Mutating a minibinder against a DUF3768 domain-containing protein

Target, a DUF3768 domain-containing protein from Alphaproteobacteria: MAATAYQTVEPGQADYALIGQQNDAFRKGLPEGGEGIIVQTTAIDDMGPSYVAACLAQIVAYDDFTEDNDPHGTREMGFMEIMGRKVWFKIDLYDENYKYGTSAPTDLSKTRRVLTILFPSDY

Starting binder, 65 residues: RPPDPFPLPNNPLGIRAWQIARPLEYGDPSPEVQELIERARALLRAGDYEEALRVAEEAHRLARQ

This is the structural model for those sequences.
Amino acid sequence: MAATAYQTVEPGQADYALIGQQNDAFRKGLPEGGEGIIVQTTAIDDMGPSYVAACLAQIVAYDDFTEDNDPHGTREMGFMEIMGRKVWFKIDLYDENYKYGTSAPTDLSKTRRVLTILFPSDY
Amino acid sequence: RPPDPFPLPNNPLGIRAWQIARPLEYGDPSPEVQELIERARALLRAGDYEEALRVAEEAHRLARQ
Repeated sequence: MAATAYQTVEPGQADYALIGQQNDAFRKGLPEGGEGIIVQTTAIDDMGPSYVAACLAQIVAYDDFTEDNDPHGTREMGFMEIMGRKVWFKIDLYDENYKYGTSAPTDLSKTRRVLTILFPSDY
Repeated sequence: RPPDPFPLPNNPLGIRAWQIARPLEYGDPSPEVQELIERARALLRAGDYEEALRVAEEAHRLARQ
């Protein structure tokens, strides 16, 4: 159980703090992040394994979440610079079959995470 | 009925709208909020980023009530 200050989650509102904790754990390869996969776009992959490794290392260490770039505190998107190029990551939350968005985002047994590494121009 | 992916545009207003609107789906939104989220998604897909942002901001304000 997290030692963070307990917040009362209002009816109809997500537990964004817990989702953010689980996203952090997932990026860092910790079991509190549940199951998931990490993928990269073809453009990222074409830069070679050393570049991909650099992206992964910075994703693990990433902590530049601000109110401006993470308004709900879900820590699900990051904006990095790797060897002089802008690189983004995003985490999407799916059901256990990777077919639909999760209906239970904080339930790790029903949720699968996909972290995607991409250049801004890939989208 | 698979959900459409929430599009991530390469545009600062679109990114802001995406960041505001996408996580609102996690909170089991009311039908009124869900309608606004779907409008924001459609506007993002259409490239109308200024309106997508306004709709996303309204969805956020309504969800907090």

The target site included strand residues Met77, Phe79, Trp88 and Lys90 to Tyr94, an acid-rich stretch from Glu67 to Glu76, helical Tyr16 and Ile19, and nearby loops. The binder, an N-terminal loop followed by three helices, could not initially be placed on the target with confidence. All structures and binding outcomes here were computed, not measured.

Step 1. Leu8Tyr changed the binder's N-terminal loop, where the leucine had no reliable contacts to assign. Looking at this mutation, the predicted binding verdict was unfavorable. The variant also lacked a dependable pose, so contacts offered no explanation, and the starting design remained the current lead.

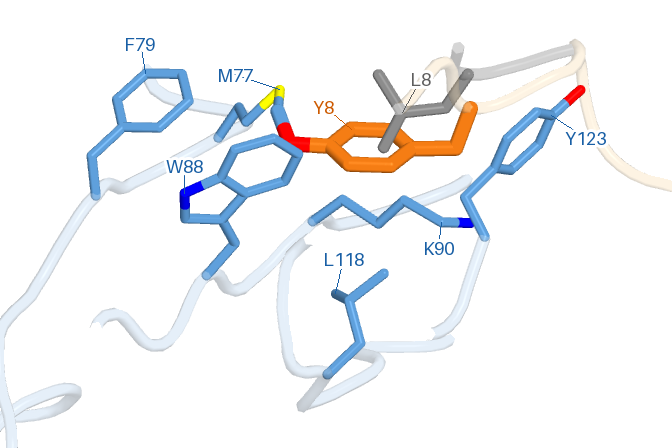
Leu8Tyr, with the old side chain gray, the new one orange, and target residues including Met77, Phe79 and Trp88 blue. These views use one predicted model apiece and draw its polar contacts as dashes; the text goes by what most predictions agree on, which may be fewer bonds.

Step 2. Pro23Asn replaced a proline in binder helix 1 whose partners were likewise undefined. Binding was evaluated for the mutation, which was predicted to hurt it. No clear binding mode emerged to suggest why, and the proline stayed.

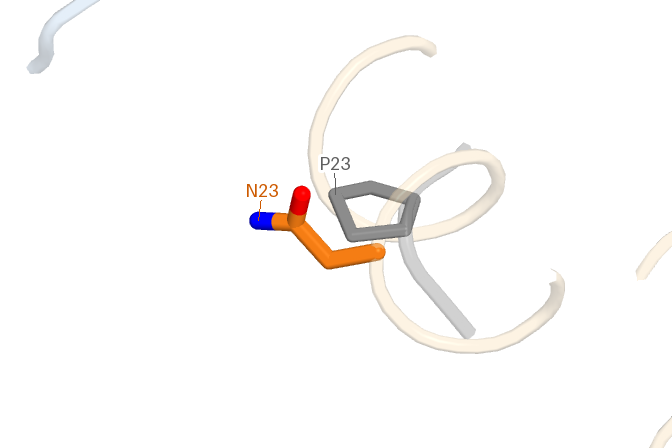
Pro23Asn, with the old binder laid onto the new pose and no target residue near enough to draw.

Step 3. Arg22Lys exchanged one positive side chain for another in helix 1, where the arginine had no established partners. There was reason to expect that it made binding much stronger. The binder now took a defined pose, with Lys22 forming salt bridges to target Glu76 and Asp92 and a hydrogen bond to the backbone of target Ile91. Lysine's compact ammonium group probably fitted between the two acids better than arginine's broad guanidinium. This variant became the current lead.

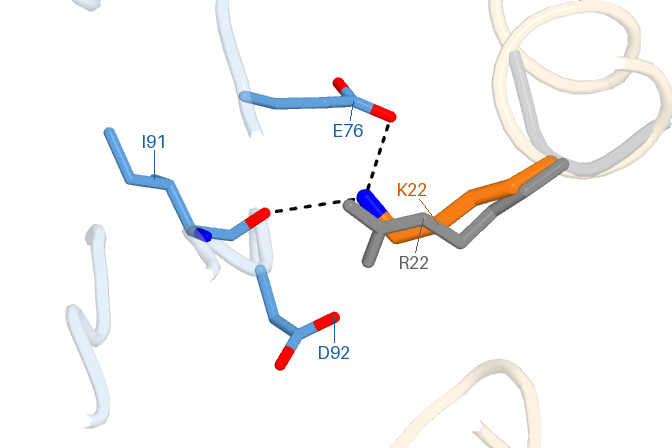
Arg22Lys with target Glu76, Ile91 and Asp92.

Step 4. Trp18Tyr altered a helix 1 residue that lay against target Met77 and Lys90. As far as predicted binding went, it was beneficial. Tyr18 kept only the Met77 contact, and binder Ile15 lost its own contact with that methionine. The smaller ring may have sat more comfortably, though the contacts alone did not explain the gain. Tyr18 was carried forward.

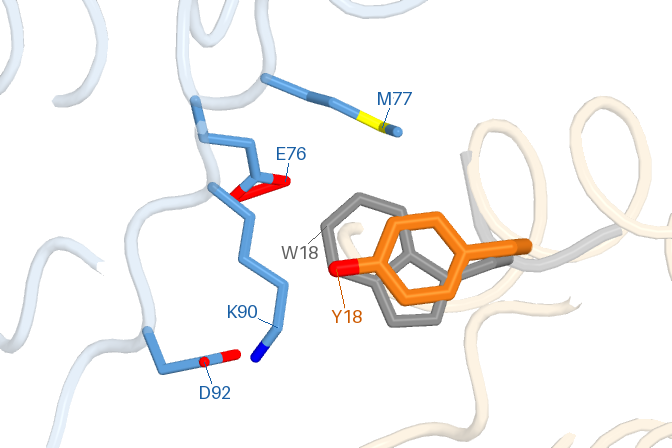
Trp18Tyr with target Glu76, Met77, Lys90 and Asp92.

Step 5. Gln19Met replaced a helix 1 glutamine that touched target Asn69 and Pro71 and hydrogen-bonded to the Asn69 backbone. Looking at this change, the computed binding verdict was neutral. Met19 lost the hydrogen bond but rested on target Pro71 and Met77, while binder Ile20 gained contact with Pro71. Nonpolar packing plausibly offset the polar loss. The current lead kept Gln19.

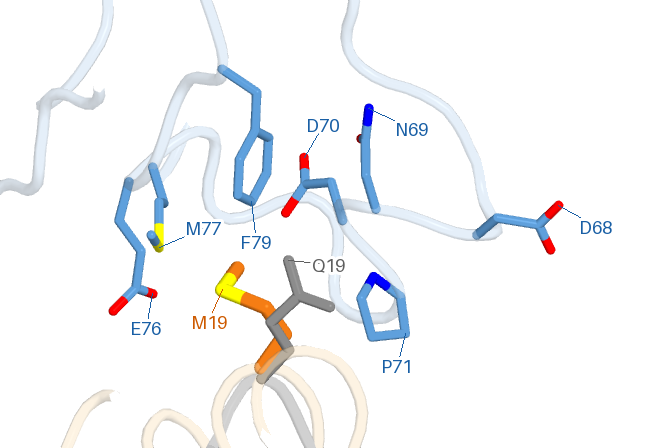
Gln19Met near target Asn69, Pro71 and Met77.

Step 6. Arg16Asn shortened a helix 1 side chain that donated a hydrogen bond to the backbone of target Asp68. Binding was evaluated for the mutation, which hurt it severely in the prediction. The binder could no longer be placed reliably. Asparagine was probably too short to reach that backbone, and it gave up a positive charge beside an acidic stretch. Arg16 was retained.

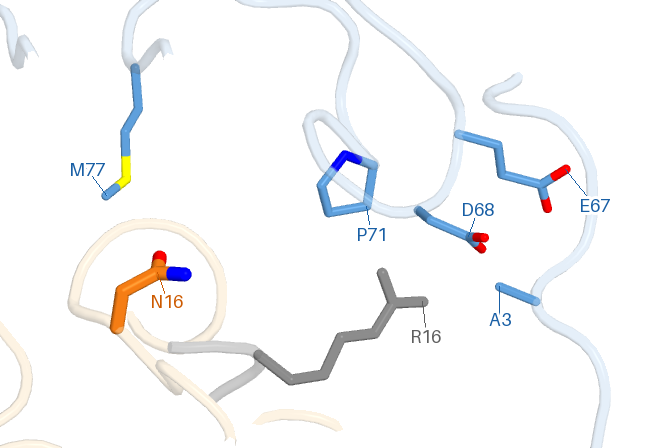
Arg16Asn overlaid on the earlier pose, with target Glu67, Asp68 and Pro71.

Step 7. Pro5Asp/Gln34Arg changed a loop proline that grazed target Tyr94 and a helix 2 glutamine with no persistent target contact. There was reason to expect that the pair made binding stronger. Neither new residue engaged the target consistently. However, binder Arg1 gained a backbone-to-backbone hydrogen bond with target Gly101, and binder Pro3 settled against target Asp92 and Gly101, while binder Lys22 lost its bond to target Ile91. The N-terminal loop may have seated better, but neither mutation could be credited alone. Both entered the current lead.

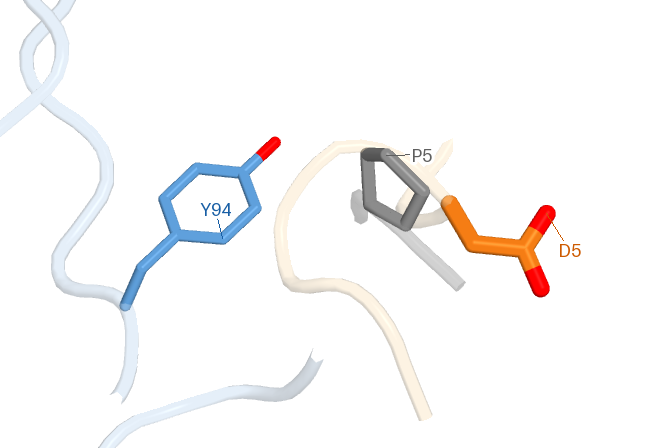
Pro5Asp with target Tyr94.

Step 8. Ile15Thr put a smaller, polar residue where helix 1 leaned on target Phe79 and Trp88. As far as modelled binding went, it was neutral. Thr15 only brushed Trp88 and binder Asn10 lost contact with that ring, but binder Gln19 picked up target Phe79, perhaps compensating. Ile15 stayed.

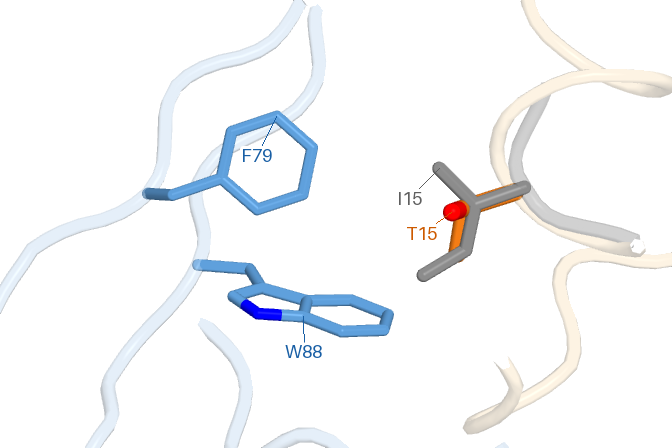
Ile15Thr beside target Phe79 and Trp88.

Step 9. Gln19Arg/Tyr26Gln changed two helix 1 residues. Gln19 had engaged target Asn69, Pro71 and Met77, while Tyr26 had nestled among target Ile19, Glu76, Leu93 and Pro105, hydrogen-bonding to Glu76. Looking at the pair, the predicted binding verdict was strongly unfavorable. No trustworthy pose remained, and the pair was dropped. Loss of the ring, crowding by arginine or both could have been responsible.

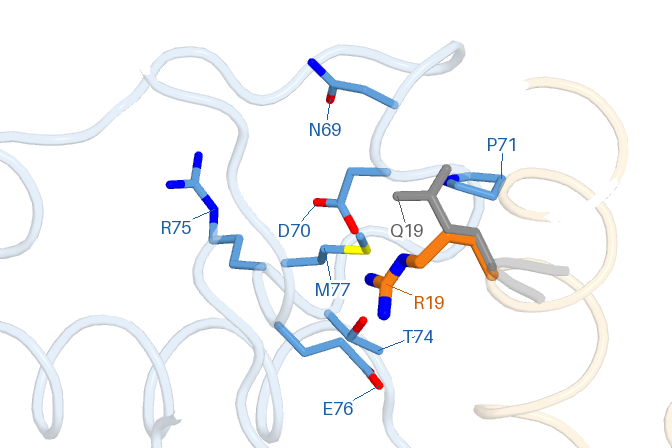
Gln19Arg overlaid on the earlier pose, with target Asn69, Pro71 and Met77.

Step 10. His60Leu replaced a helix 3 histidine that rested against target His72. Binding was evaluated for the mutation, which was predicted neither to help nor to hurt. Leu60 made only glancing contact with His72, and binder Tyr26 lost touch with target Leu93. The histidine pairing apparently contributed little. The current lead was unchanged.

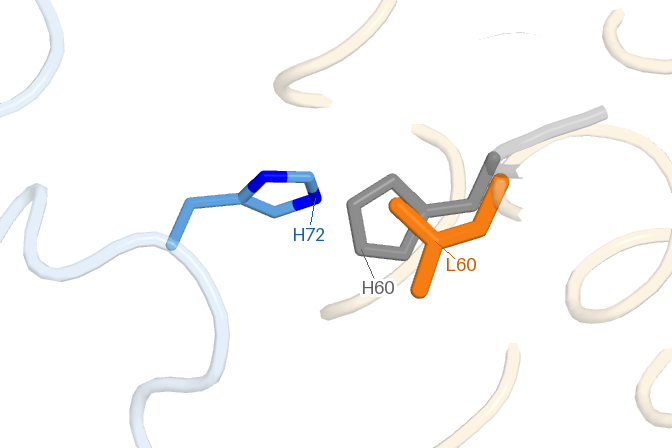
His60Leu with target His72.

Step 11. Arg64Gln removed a charge near the end of helix 3, where the arginine just reached target Gln13. There was reason to expect binding to be neither stronger nor weaker. Gln64 skimmed the same residue, suggesting a peripheral position where charge mattered little. The mutation was not kept.

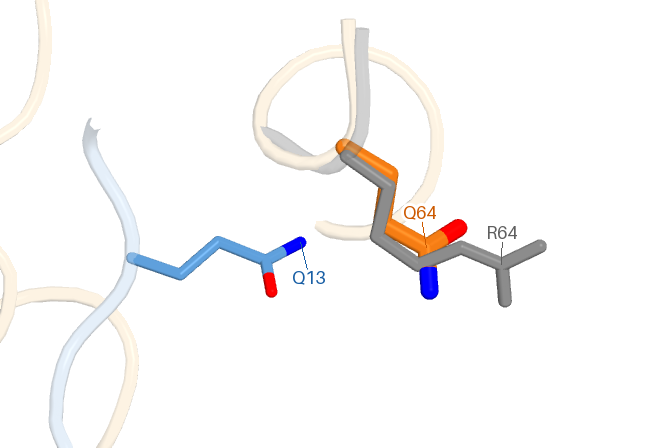
Arg64Gln with target Gln13.

Step 12. Ile20Val/Tyr26Val shrank two helix 1 residues. Ile20 had touched target Pro71 and hydrogen-bonded through its backbone to target His72, and Tyr26 had occupied the patch around target Ile19, Glu76, Leu93 and Pro105. As far as predicted binding went, the pair was detrimental. Val20 kept the backbone bond but lost Pro71, and Val26 reached only Pro105. Reduced packing was the likely cost, though it could not be apportioned between the mutations. Neither was adopted.

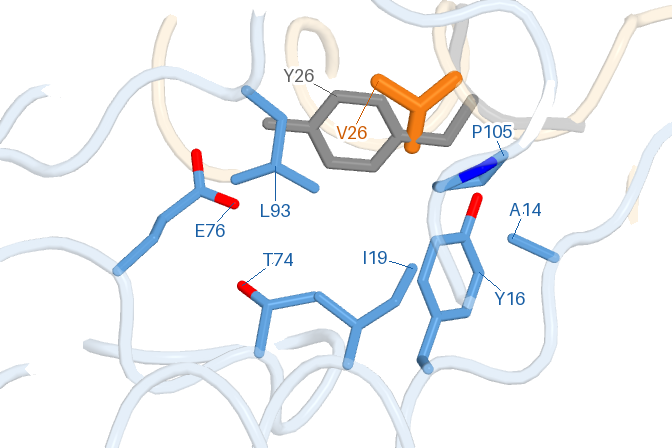
Tyr26Val among target Ile19, Glu76, Leu93 and Pro105.

Step 13. Gly27Asn added a side chain where helix 1 lightly met target Gly12, Gln13 and Ala14. Looking at this mutation, the computed binding verdict was neutral. Asn27 lay against Ala14, a small contact that was probably too exposed to matter. The current lead kept glycine.

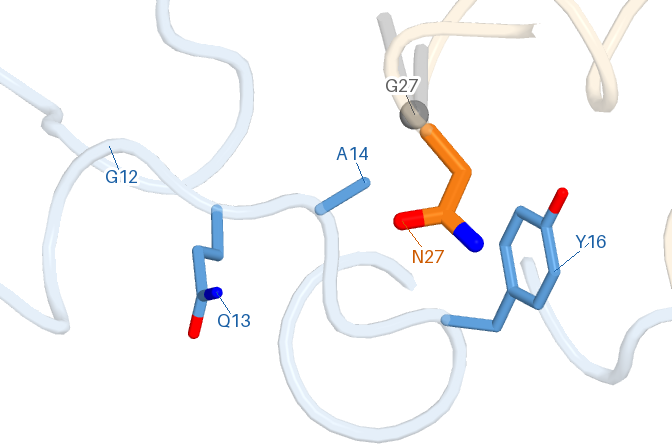
Gly27Asn near target Gly12, Gln13, Ala14 and Tyr16.

Step 14. Tyr18Ile put a branched aliphatic residue in place of the helix 1 ring that contacted target Met77. Binding was evaluated for the mutation, which was predicted to hurt it greatly. Ile18 still touched Met77. Binder Pro7 and Pro23 gained contacts with target Tyr123 and Thr74, respectively, and binder Lys22 regained its bond to target Ile91. However, binder Arg1 lost its bond to target Gly101, and binder Pro3 left target Tyr94 and Gly101. A ring at position 18 may have helped hold the N-terminal loop in place. Tyr18 stayed.

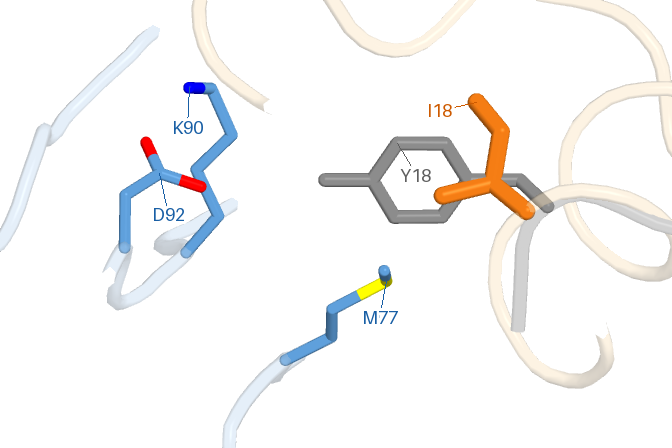
Tyr18Ile with target Met77, Lys90 and Asp92.

Step 15. Leu8Phe/Pro23Ile changed the loop leucine lying on target Met77 and Trp88, along with the helix 1 proline that touched target Tyr16 and His72 and hydrogen-bonded through its backbone to Tyr16. There was reason to expect that the pair made binding much weaker. The variant had no credible placement and was discarded. This step alone could not separate the two effects.

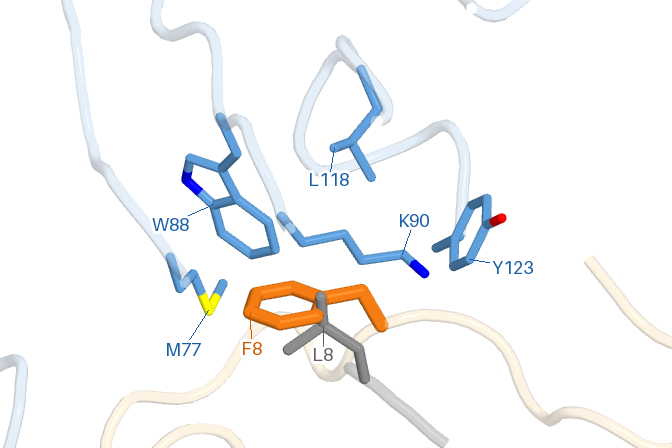
Leu8Phe overlaid on the earlier pose, with target Met77, Trp88 and Lys90.

Step 16. Leu8Phe was made alone, again replacing the leucine on target Met77 and Trp88. As far as predicted binding went, it was highly detrimental. Phe8 kept both partners and added target Lys90, Leu118 and Tyr123, while binder Asn10 and Asp28 gained hydrogen bonds to the backbones of target Pro120 and Gly12, respectively. Yet binder Asn10 lost target Trp88, and binder Tyr26 lost target Leu93. The larger ring may have pushed the binder out of its preferred seating, consistent with tyrosine in step 1. Leu8 stayed, and the loss in step 15 could not be pinned on Pro23Ile.

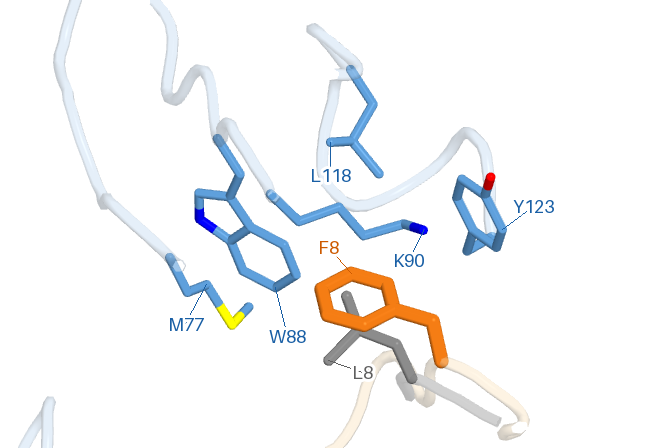
Leu8Phe with target Met77, Trp88, Lys90, Leu118 and Tyr123.

Step 17. Pro3Phe/Pro23Arg replaced the loop proline nestled against target Asp92, Tyr94, Tyr100 and Gly101, and the helix 1 proline beside target Tyr16 and His72. Looking at the pair, the predicted binding verdict was strongly unfavorable. The binding mode became uncertain. Either site might have needed a compact, rigid residue, but neither mutation was tested alone. Both prolines were retained.

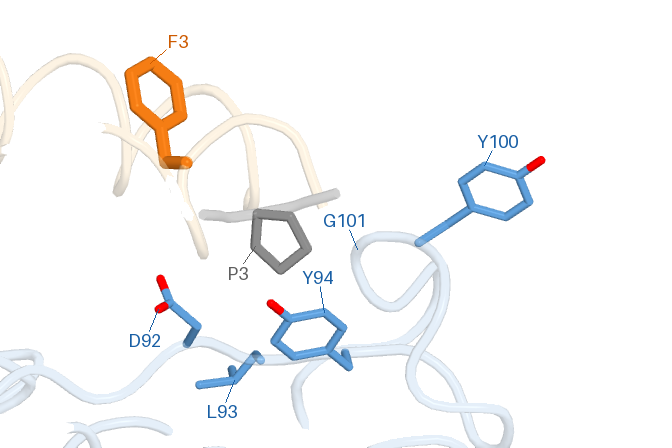
Pro3Phe overlaid on the earlier pose, with target Asp92, Tyr94, Tyr100 and Gly101.

Step 18. Gly27Arg placed a long, charged side chain where the helix 1 glycine skimmed target Gly12 to Ala14. Binding was evaluated for the mutation, which neither helped nor hurt in the prediction. Arg27 lay along target Gly12 and Tyr16. As with asparagine, this edge seemed to offer room without reward, and Gly27 stayed.

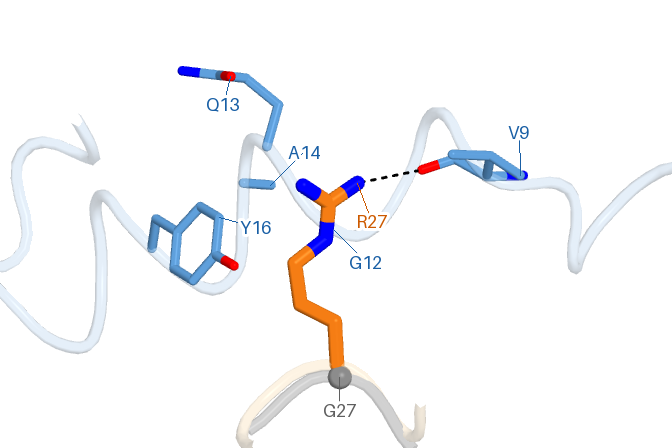
Gly27Arg near target Gly12, Gln13, Ala14 and Tyr16.

Step 19. Tyr26Trp enlarged the helix 1 ring that contacted target Ile19, Leu93 and Pro105 and both touched and hydrogen-bonded to target Glu76. There was reason to expect binding to be neither stronger nor weaker. Trp26 kept that packing and added target Thr74 but lost the hydrogen bond. Binder Lys22 also lost its salt bridge to Glu76, and binder Pro23 its bond to target Tyr16. Extra surface probably balanced the polar losses. The current lead kept Tyr26.

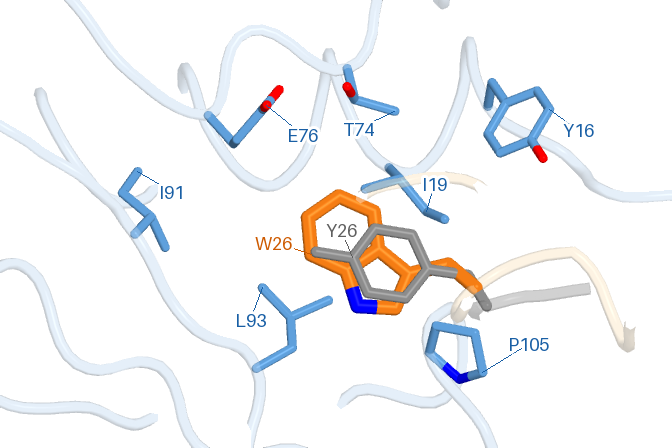
Tyr26Trp among target Ile19, Thr74, Glu76, Leu93 and Pro105.

The best design was the one from step 7, carrying Pro5Asp/Trp18Tyr/Arg22Lys/Gln34Arg. It had a confidently modelled interface and was predicted to bind far better than the start.

Final sequence: RPPDDFPLPNNPLGIRAYQIAKPLEYGDPSPEVRELIERARALLRAGDYEEALRVAEEAHRLARQ

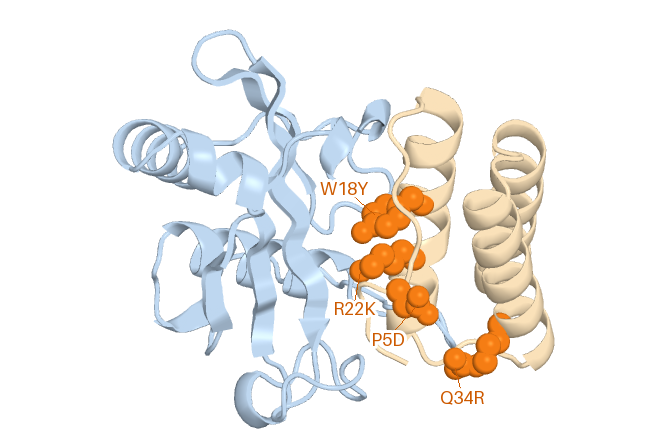
The final complex, with the target pale blue, the binder pale orange and side chains that differ from the start as orange spheres.

The predictions favored a binder that laid helix 1 across the site, with lysine rather than arginine at position 22 to bridge target Glu76 and Asp92. Binder position 18, over target Met77, did best with tyrosine, less well with tryptophan and poorly with isoleucine. Position 16 favored a long, positive arginine reaching the backbone of target Glu67 and Asp68. Position 26 accepted either tyrosine or tryptophan against target Ile19, Leu93 and Pro105. In the binder loop, leucine was preferred at position 8 against target Met77 and Trp88, and the Asp5/Arg34 pair accompanied added contact of binder Arg1 and Pro3 with target Gly101. Binder positions 15, 19, 27, 60 and 64 tolerated the single mutations tried, without gain.

The predictions argued against an aromatic ring at binder position 8, even one that added contacts, and against shortening Arg16 or removing the ring at 18. They also cautioned against shrinking Tyr26 or replacing Pro3 or Pro23, although that evidence came from paired mutations or from a binder with no settled pose.